# Minibinder design against a Campylobacteraceae beta-lactamase

Target beta-lactamase: MKKITKILVFSIPIFFLGCTAQNQGVKPSATTQSGKQDSQIVQKATTNLAQICDGLSIADCAYKGDKFYNQGDFRSAIYAYDTNCARQDVNSCLKMAKMFEKGEGVSVSKAAALDIYERACYSGNTPSCKDMQRLQK

Starting minibinder: MSRRRRRRELLWALREYLARVLAAKPGQGPPSQDGGLDFYYEVMANPEEIPPLPPELAQYFTPEERAEIEEFLRELRELQ

The two are predicted to dock like this:
């Protein structure tokens, strides 16, 4: 009944407080596209979307998500944006929210989008407050 | 407003629980981890009719872990 609340209280956001230096990860992601192929690694990487941004900085993960989105691979894009959103990258949260509005890679849901916009707005992102208000009408 | 805040808190807690538990099961990697996040996205998308835990995902959890997930779902259903 109340066990879930106890788990939440204790463990959590400190762990994602942040790799202090996100600026160091910009360059290494280019190595992945180089064509040094380990076919075993490629096969596992392409089938495990939950790990789509393993080892990537927020910026590199956002770039990868945008690349998937522009290719029409919305399922991979959602996983990348969700990973970044969990790391408190507000822009990735907002991209995920817009994908819920359009049903891209997820079932269309204004309610899911509104949950994301509300969190961003109440955390100080002023543009998302406009999206929140738009969806509340 | 407290209902929507509580809903956001429960959804986030469910996401973090699923991610943490499935990551701790390394022999069951890709299909279970993706399945856990897919389920989370469906729960987010359906506030008025919270989906049940799919049997194919449930197989990756112990009885205690399944009970914790069902408690998240029960609380979300109570908010609506």
């Amino acid at each position: 009944m109340k066990k879930i609340t106890k788990i939440l209280v204790f463990s959590i956001p400190i762990f994602f407080l942040g790799c202090t230096a996100q600026n160091q990860g910009v360059k290494p992601s280019a190595t992945t596209q180089s064509g040094k192929q380990d076919s075993q690694i490629v096969q596992k990487a392409t089938t495990n979307l939950a790990q789509i941004c393993d080892g990537l900085s927020i910026a590199d993960c956002a770039y990868k998500g945008d690349k998937f989105y522009n290719q029409g691979d919305f399922r991979s894009a959602i996983y990348a944006y969700d990973t970044n959103c969990a790391r408190q990258d507000v822009n990735s949260c907002l991209k995920m929210a817009k994908m819920f509005e359009k049903g891209e890679g997820v079932s269309v849901s204004k309610a899911a989008a509104l949950d994301i916009y509300e969190r961003a707005c109440y955390s100080g992102n002023t543009p998302s407050c406009k999206d929140m208000q738009r969806l509340q009408k | 407003m407290s209902r929507r805040r509580r809903r956001r808190e429960l959804l986030w807690a469910l996401r973090e629980y699923l991610a943490r538990v499935l990551a701790a099961k390394p022999g069951q990697g890709p299909p279970s981890q993706d399945g856990g996040l897919d389920f989370y996205y469906e729960v987010m998308a359906n506030p008025e009719e919270i989906p049940p835990l799919p049997p194919e995902l449930a197989q990756y959890f112990t009885p205690e872990e399944r009970a914790e997930i069902e408690e998240f779902l029960r609380e979300l259903r109570e908010l609506q």

All structures and outcomes here are computed predictions, not experimental measurements.

## 1. Q33N, E42Q, A45T

In binder helix 2, Gln33 grazes target Asn48, Ala50 and Gln51, Glu42 hydrogen-bonds to target Ser107, and Ala45's backbone bonds to target Ser109. With these swaps, the binder is predicted to bind far less avidly. No reliable pose emerges, so the cause is unclear. The starting sequence remains the working design.

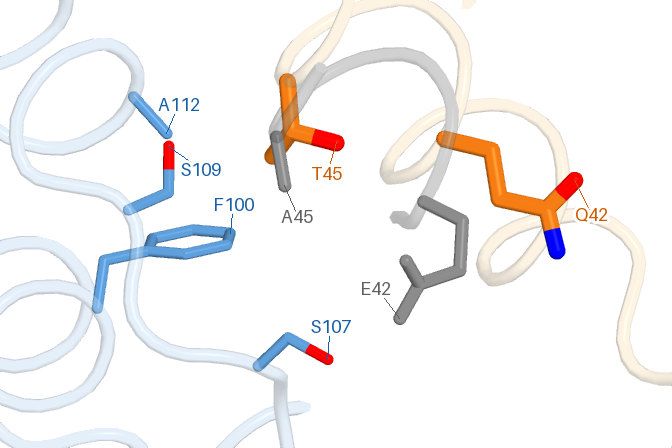
A45T and E42Q near target Ser107 and Ser109, with old side chains gray, new ones orange and target residues blue. Only one of the repeated predictions is pictured each time, with dashes for its possible hydrogen bonds; the text counts only contacts that most of the models share.

## 2. R4V, P30N, Q33Y

Arg4, in binder helix 1, forms salt bridges with target Asp115 and Glu118, while Pro30 and Gln33 brush the target's Asn48 loop. If the binder undergoes these swaps, its complex is predicted to form far less readily. Tyr33 settles against that loop, but Val4 and Asn30 hold nothing, and binder Arg8 loses its salt bridge as the pose shifts. Lost charge pairing may contribute.

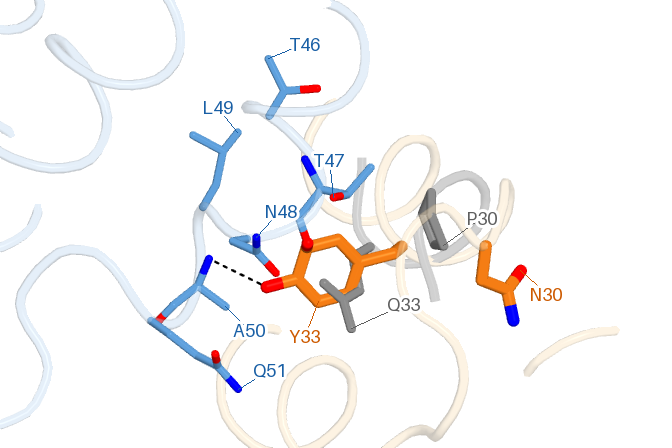
Q33Y and P30N near target Thr47, Asn48 and Ala50, with the old binder overlaid on the new pose.

## 3. R6L, R8M, P30L

Binder Arg6 has no stable partner, Arg8 lies against target Asp115 and pairs with Glu118, and Pro30 skims target Asn48. Our calculations indicate that these swaps favor complex formation, and they enter the working design.

The pose shifts, with Leu6 against target Ile4, Met8 against target Arg119 and Leu30 still peripheral. Binder Trp12 gains a hydrogen bond to target Asp82. Nonpolar packing, and less positive charge near Arg119, plausibly help.

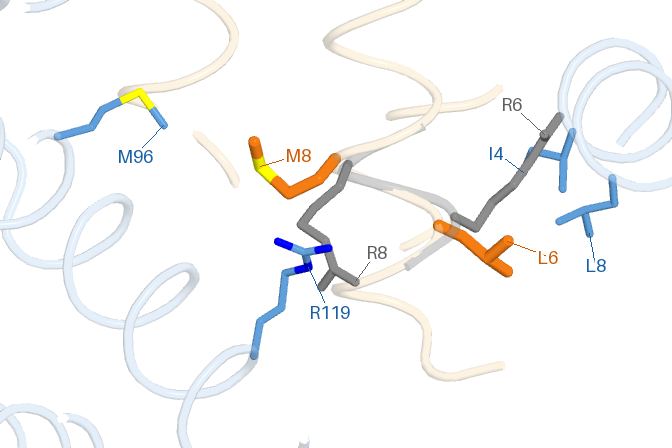
R8M and R6L near target Ile4, Leu8 and Arg119, with the old binder overlaid on the new pose.

## 4. R15M, E16Q, D34M

Binder Arg15 pairs with target Asp82, hydrogen-bonds to Thr83 and rests on Tyr79. Binder Glu16 is free, and Asp34 now only grazes target Arg75. We flag this variant as probably far looser than the working design in the modelling. It has no dependable pose. Methionine cannot reproduce Arg15's polar bonds, a plausible but unisolated cause.

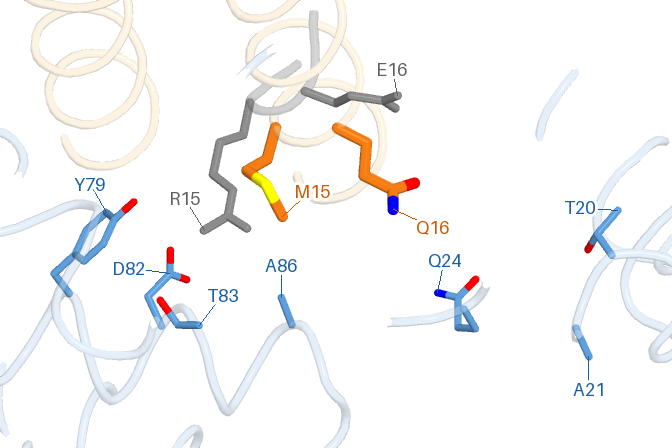
R15M and E16Q near target Tyr79, Asp82 and Thr83.

## 5. Y40W, Y41W

Both binder tyrosines hydrogen-bond to target Asp82, and Tyr41 also nestles against target Ile78 and Val106. With tryptophans here, the binder is expected to bind much less avidly. Trp41 keeps its bond and reaches target Phe100, but Trp40 nearly loses Asp82, and binder Trp12 loses its bond to it. The larger rings seem to displace the binder.

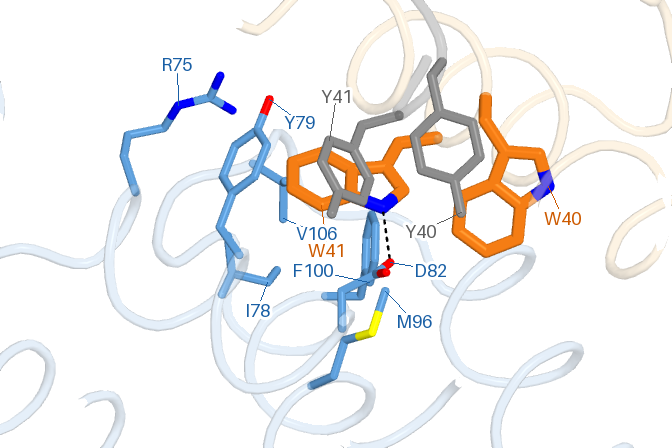
Y41W and Y40W near target Ile78, Asp82, Phe100 and Val106.

## 6. R5H, A23M, D34E

Binder Arg5 and Asp34 lightly touch target Arg119 and Arg75, respectively, and Ala23 has no lasting contact. After these swaps, the complex is expected to form more readily, and the working design takes all three.

His5 lies against target Arg119 and hydrogen-bonds to it through the backbone, while Met23 and Glu34 stay free. Mostly neutral histidine may suit that positive neighbor better, though its share of the gain is unknown.

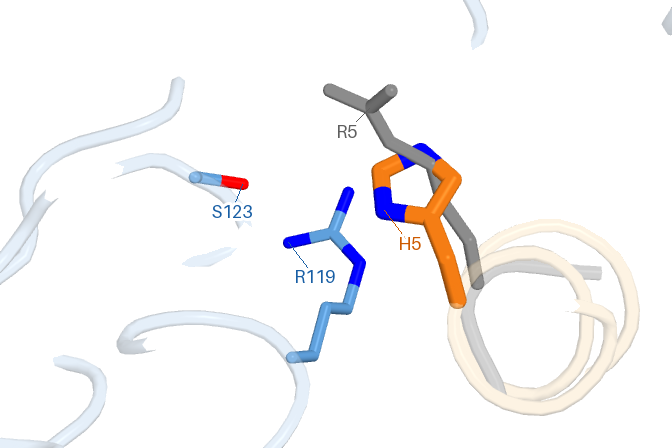
R5H near target Arg119 and Ser123.

## 7. R15D, E68K

Binder Arg15 holds target Asp82 and Thr83, and Glu68, in binder helix 4, pairs with target Lys3. Our calculations indicate that these swaps strongly disfavor complex formation. In the shifted pose, Asp15 only brushes target Leu17 and Lys68 has no partner. Each reversal probably turns attraction into repulsion.

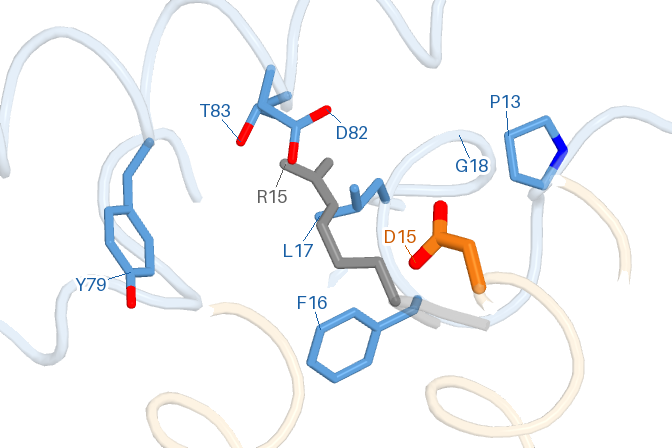
R15D near target Leu17, Asp82 and Thr83.

## 8. R15E, M23F, M44L

Binder Arg15 pairs with target Asp82, Met23 is unengaged, and Met44 sits on target Met96 and Phe100. The predictions flag this variant as probably much looser than the working design. No credible pose results. Every Arg15 replacement has accompanied a large predicted loss, suggesting that Asp82 wants a positive partner, although other swaps always came along.

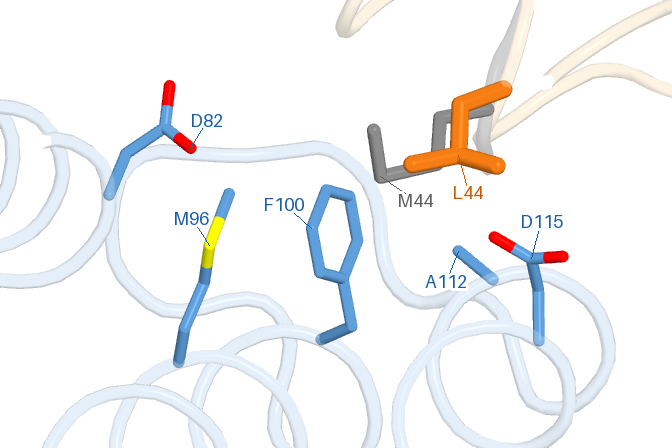
M44L near target Met96 and Phe100.

## 9. F72Q, E75K, L79K

In binder helix 4, Phe72 rests on target Lys3, Glu75 hydrogen-bonds to the backbone of target Lys3 and Ile4, and Leu79 meets Ile4. With these swaps, the binder is predicted to bind less avidly. The pose moves and all three positions disengage. Added lysines probably suit this positive, partly greasy target segment poorly.

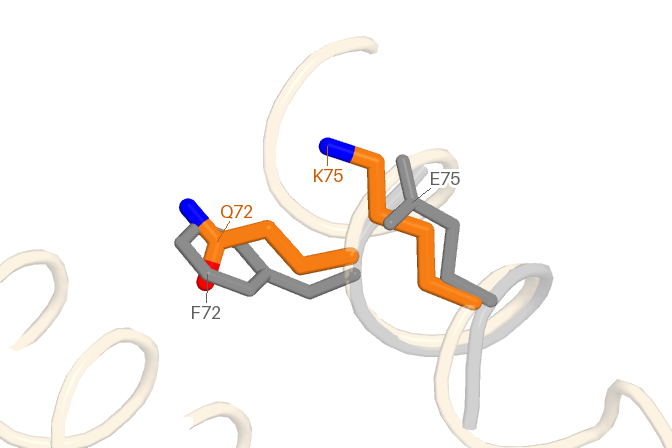
E75K and F72Q, with the old binder overlaid on the new pose and no target residue close enough to draw.

## 10. H5Q, E34Q, Y41D

Binder His5 contacts target Arg119, Glu34 is free, and Tyr41 touches target Arg75, Ile78 and Val106 while bonding to Asp82. If the binder takes these swaps, its complex should, by prediction, form far less readily. The pose is unresolved. Asp41 would remove ring packing and put like charge beside Asp82, making it a likely contributor.

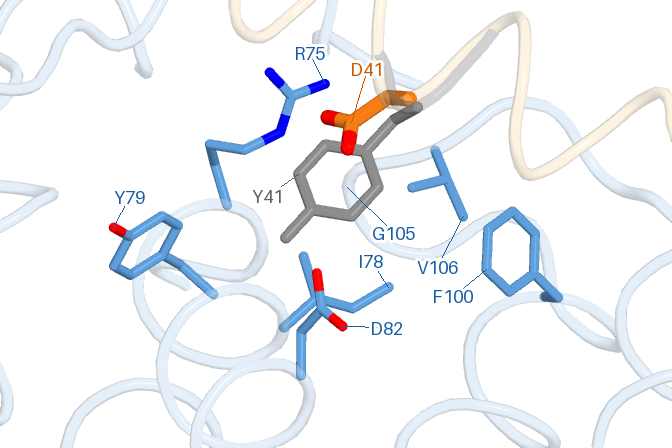
Y41D near target Ile78, Asp82 and Val106, with the variant overlaid on the earlier pose.

## 11. R4S, F72Y, L79M

Binder Arg4 pairs with target Glu118, while Phe72 and Leu79 lean on target Lys3 and Ile4. Our calculations indicate that these swaps are roughly neutral, and they are not carried forward. Tyr72 and Met79 preserve the packing, and Ser4 touches target Arg119. Arg4's salt bridge appears dispensable here, so its loss may not explain step 2.

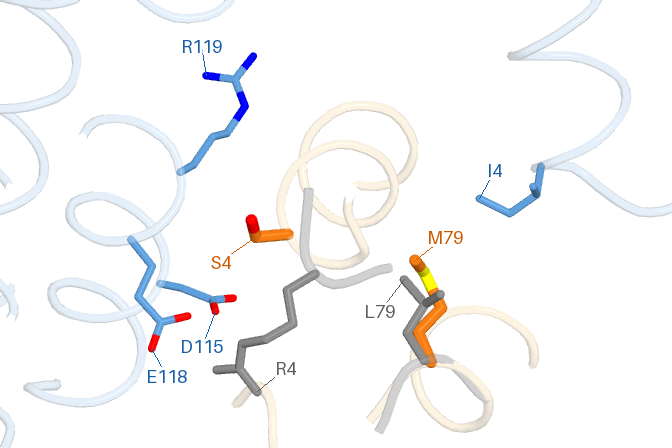
R4S and L79M near target Ile4, Glu118 and Arg119.

## 12. L6F, Y40L, L79K

Binder Leu6 touches target Leu8, Tyr40 bonds to target Asp82, and Leu79 contacts target Ile4. We flag the modelled complex as probably far looser than that of the working design. The binder shifts, and none of the new residues holds a contact. Leu40 lacks the hydroxyl for Asp82, and lysine seems a poorer partner for Ile4 than leucine or methionine.

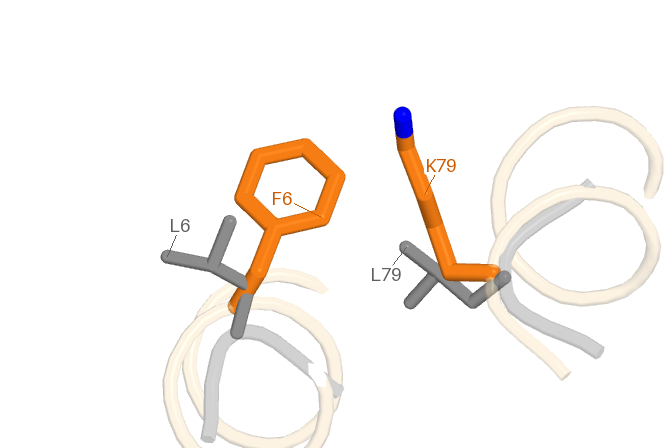
L6F and L79K, with the old binder overlaid on the new pose and no target residue within drawing range.

## 13. R4H, R7V, A45Q

Binder Arg4 and Arg7 pair with target Glu118 and Asp115, respectively. Binder Ala45 sits against target Phe100, its backbone bonded to Ser109. With these swaps, the binder is expected to bind far less avidly. No trustworthy pose is found. Since Arg4 proved replaceable in step 11, losing Arg7's charge or crowding position 45 seems the likelier cause.

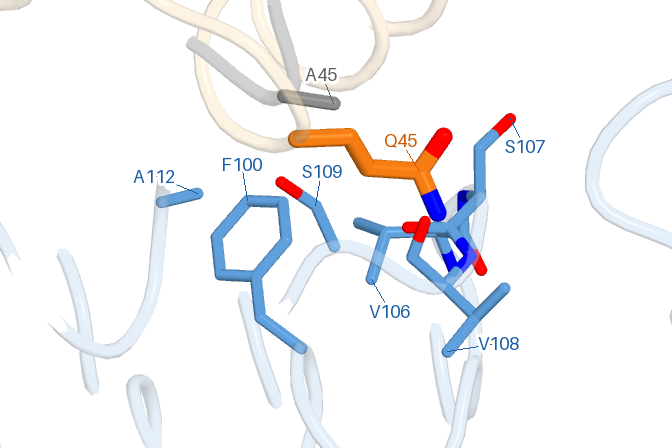
A45Q near target Phe100 and Ser109, with the variant overlaid on the earlier pose.

## 14. M8R, W12F

Binder Met8 rests on target Arg119. Binder Trp12 bonds to target Asp82 and covers Cys85, Ala86 and Arg119. With both swapped, the complex is predicted to form much less readily. The pose shifts and Arg8 regains target Glu118, but Phe12 retains only Ala86. Its smaller ring lacks tryptophan's hydrogen-bonding NH, which may outweigh the restored salt bridge.

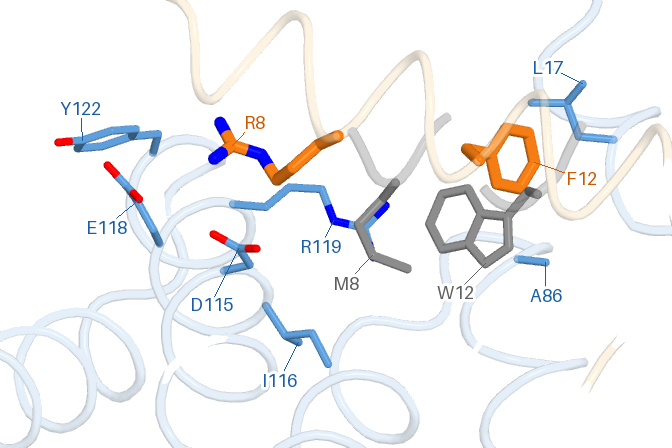
W12F and M8R near target Ala86, Glu118 and Arg119.

## 15. Y40W, Y41W

The swaps of step 5 recur on the current working design, where both binder tyrosines still bond to target Asp82. Our calculations indicate that they strongly disfavor complex formation. Again Trp41 reaches target Phe100 while Trp40 scarcely meets Asp82. Binder Trp12 and Arg15 lose hydrogen bonds as the pose moves, so extra bulk apparently disturbs the surrounding network.

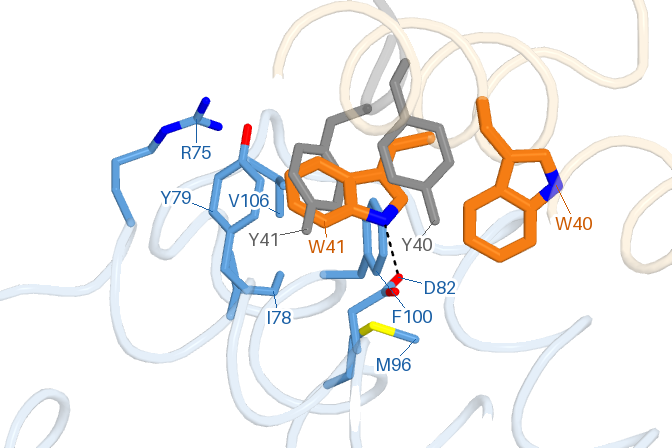
Y41W and Y40W near target Tyr79, Asp82 and Phe100.

## 16. H5E, E75I

Binder His5 contacts target Arg119, and Glu75 bonds to the backbone of target Lys3 and Ile4. The predictions flag this variant as probably far looser than the working design. In a shifted pose, Glu5 merely grazes target Tyr122, and Ile75 meets target Ile4 and Ile7. That greasy contact seemingly cannot make up for the lost hydrogen bonds.

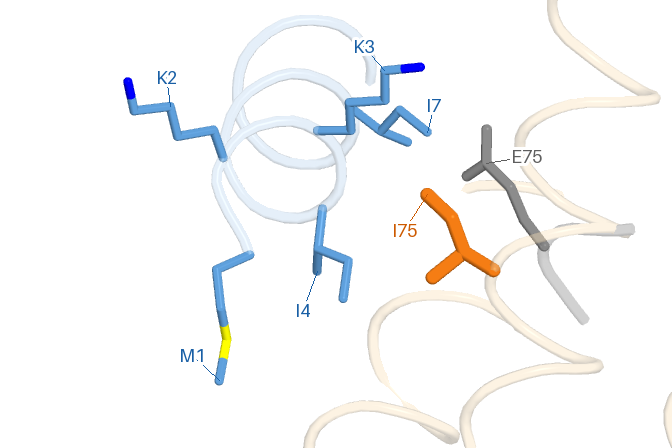
E75I near target Lys3, Ile4 and Ile7.

## 17. L30K, L37E

Binder Leu30 skims target Thr47, and Leu37 lies on target Leu49 and Tyr79. With these swaps, the binder is predicted to bind more avidly, and both join the working design.

The new residues keep the same contacts, while binder Arg15 and Tyr41 gain contacts with target Tyr79, and Met23 reaches target Gln51. Glu37 might complement nearby target Arg75, but no salt bridge appears, and the contacts only partly explain the gain.

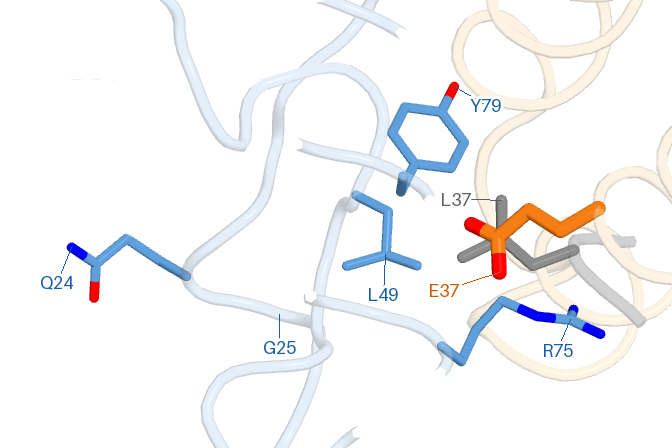
L37E near target Leu49, Arg75 and Tyr79.

## 18. H5R, E37F

Binder His5 rests on target Arg119, and Glu37 on target Leu49 and Tyr79. If the binder undergoes these swaps, its complex is expected to form far less readily. Arg5 hardly reaches Arg119. Phe37 adds target Ala50, but binder Tyr40 and Tyr41 lose some packing. Charge repulsion at position 5 or bulk at 37 could be responsible.

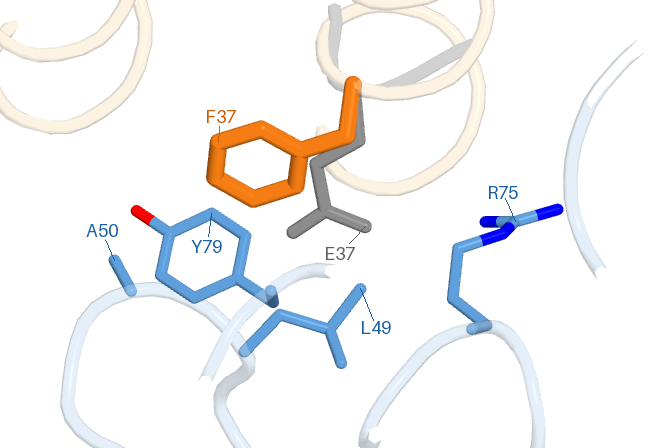
E37F near target Leu49, Ala50 and Tyr79.

## The resulting design

The best design comes from step 17 and carries R5H, R6L, R8M, A23M, P30K, D34E and L37E. It is predicted to bind far better than the start, with a confidently modelled interface.

Final sequence: MSRRHLRMELLWALREYLARVLMAKPGQGKPSQEGGEDFYYEVMANPEEIPPLPPELAQYFTPEERAEIEEFLRELRELQ

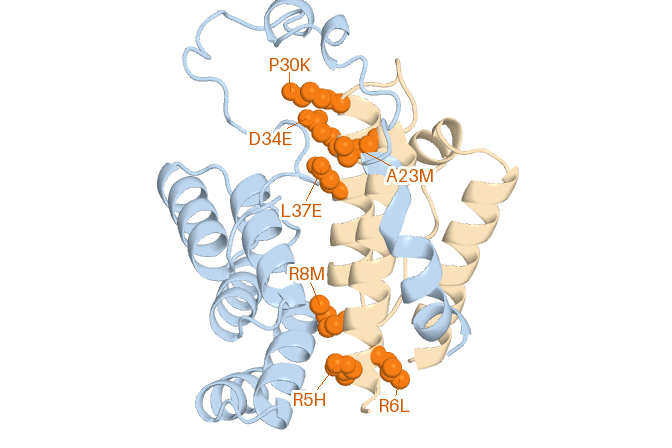
The whole final complex, with the target pale blue, the binder pale orange and side chains that differ from the start as orange spheres.

## What this target wants from a binder

Swaps always came in groups, so single-position preferences are inferences. The predictions favor surrounding target Asp82 with a positive charge from binder Arg15 and hydrogen bonds from Trp12, Tyr40 and Tyr41. Next to these, binder Met44 and a small Ala45 cover target Phe100, while Asp38 and Arg7 pair with target Arg75 and Asp115. Binder position 37 accepts leucine or glutamate against target Tyr79.

Near target Arg119, the predictions favor histidine at binder position 5 and methionine at 8, while Arg4 can give way to serine. The target's lysine-bearing, greasy N-terminus suits binder Glu68 and Glu75, an aromatic ring at 72, leucine at 6, and leucine or methionine at 79.

The predictions argue against acids at binder positions 15 and 41, paired tryptophans at 40 and 41, phenylalanine at 12, larger residues at 45, and lysines on the face of helix 4 that meets the target.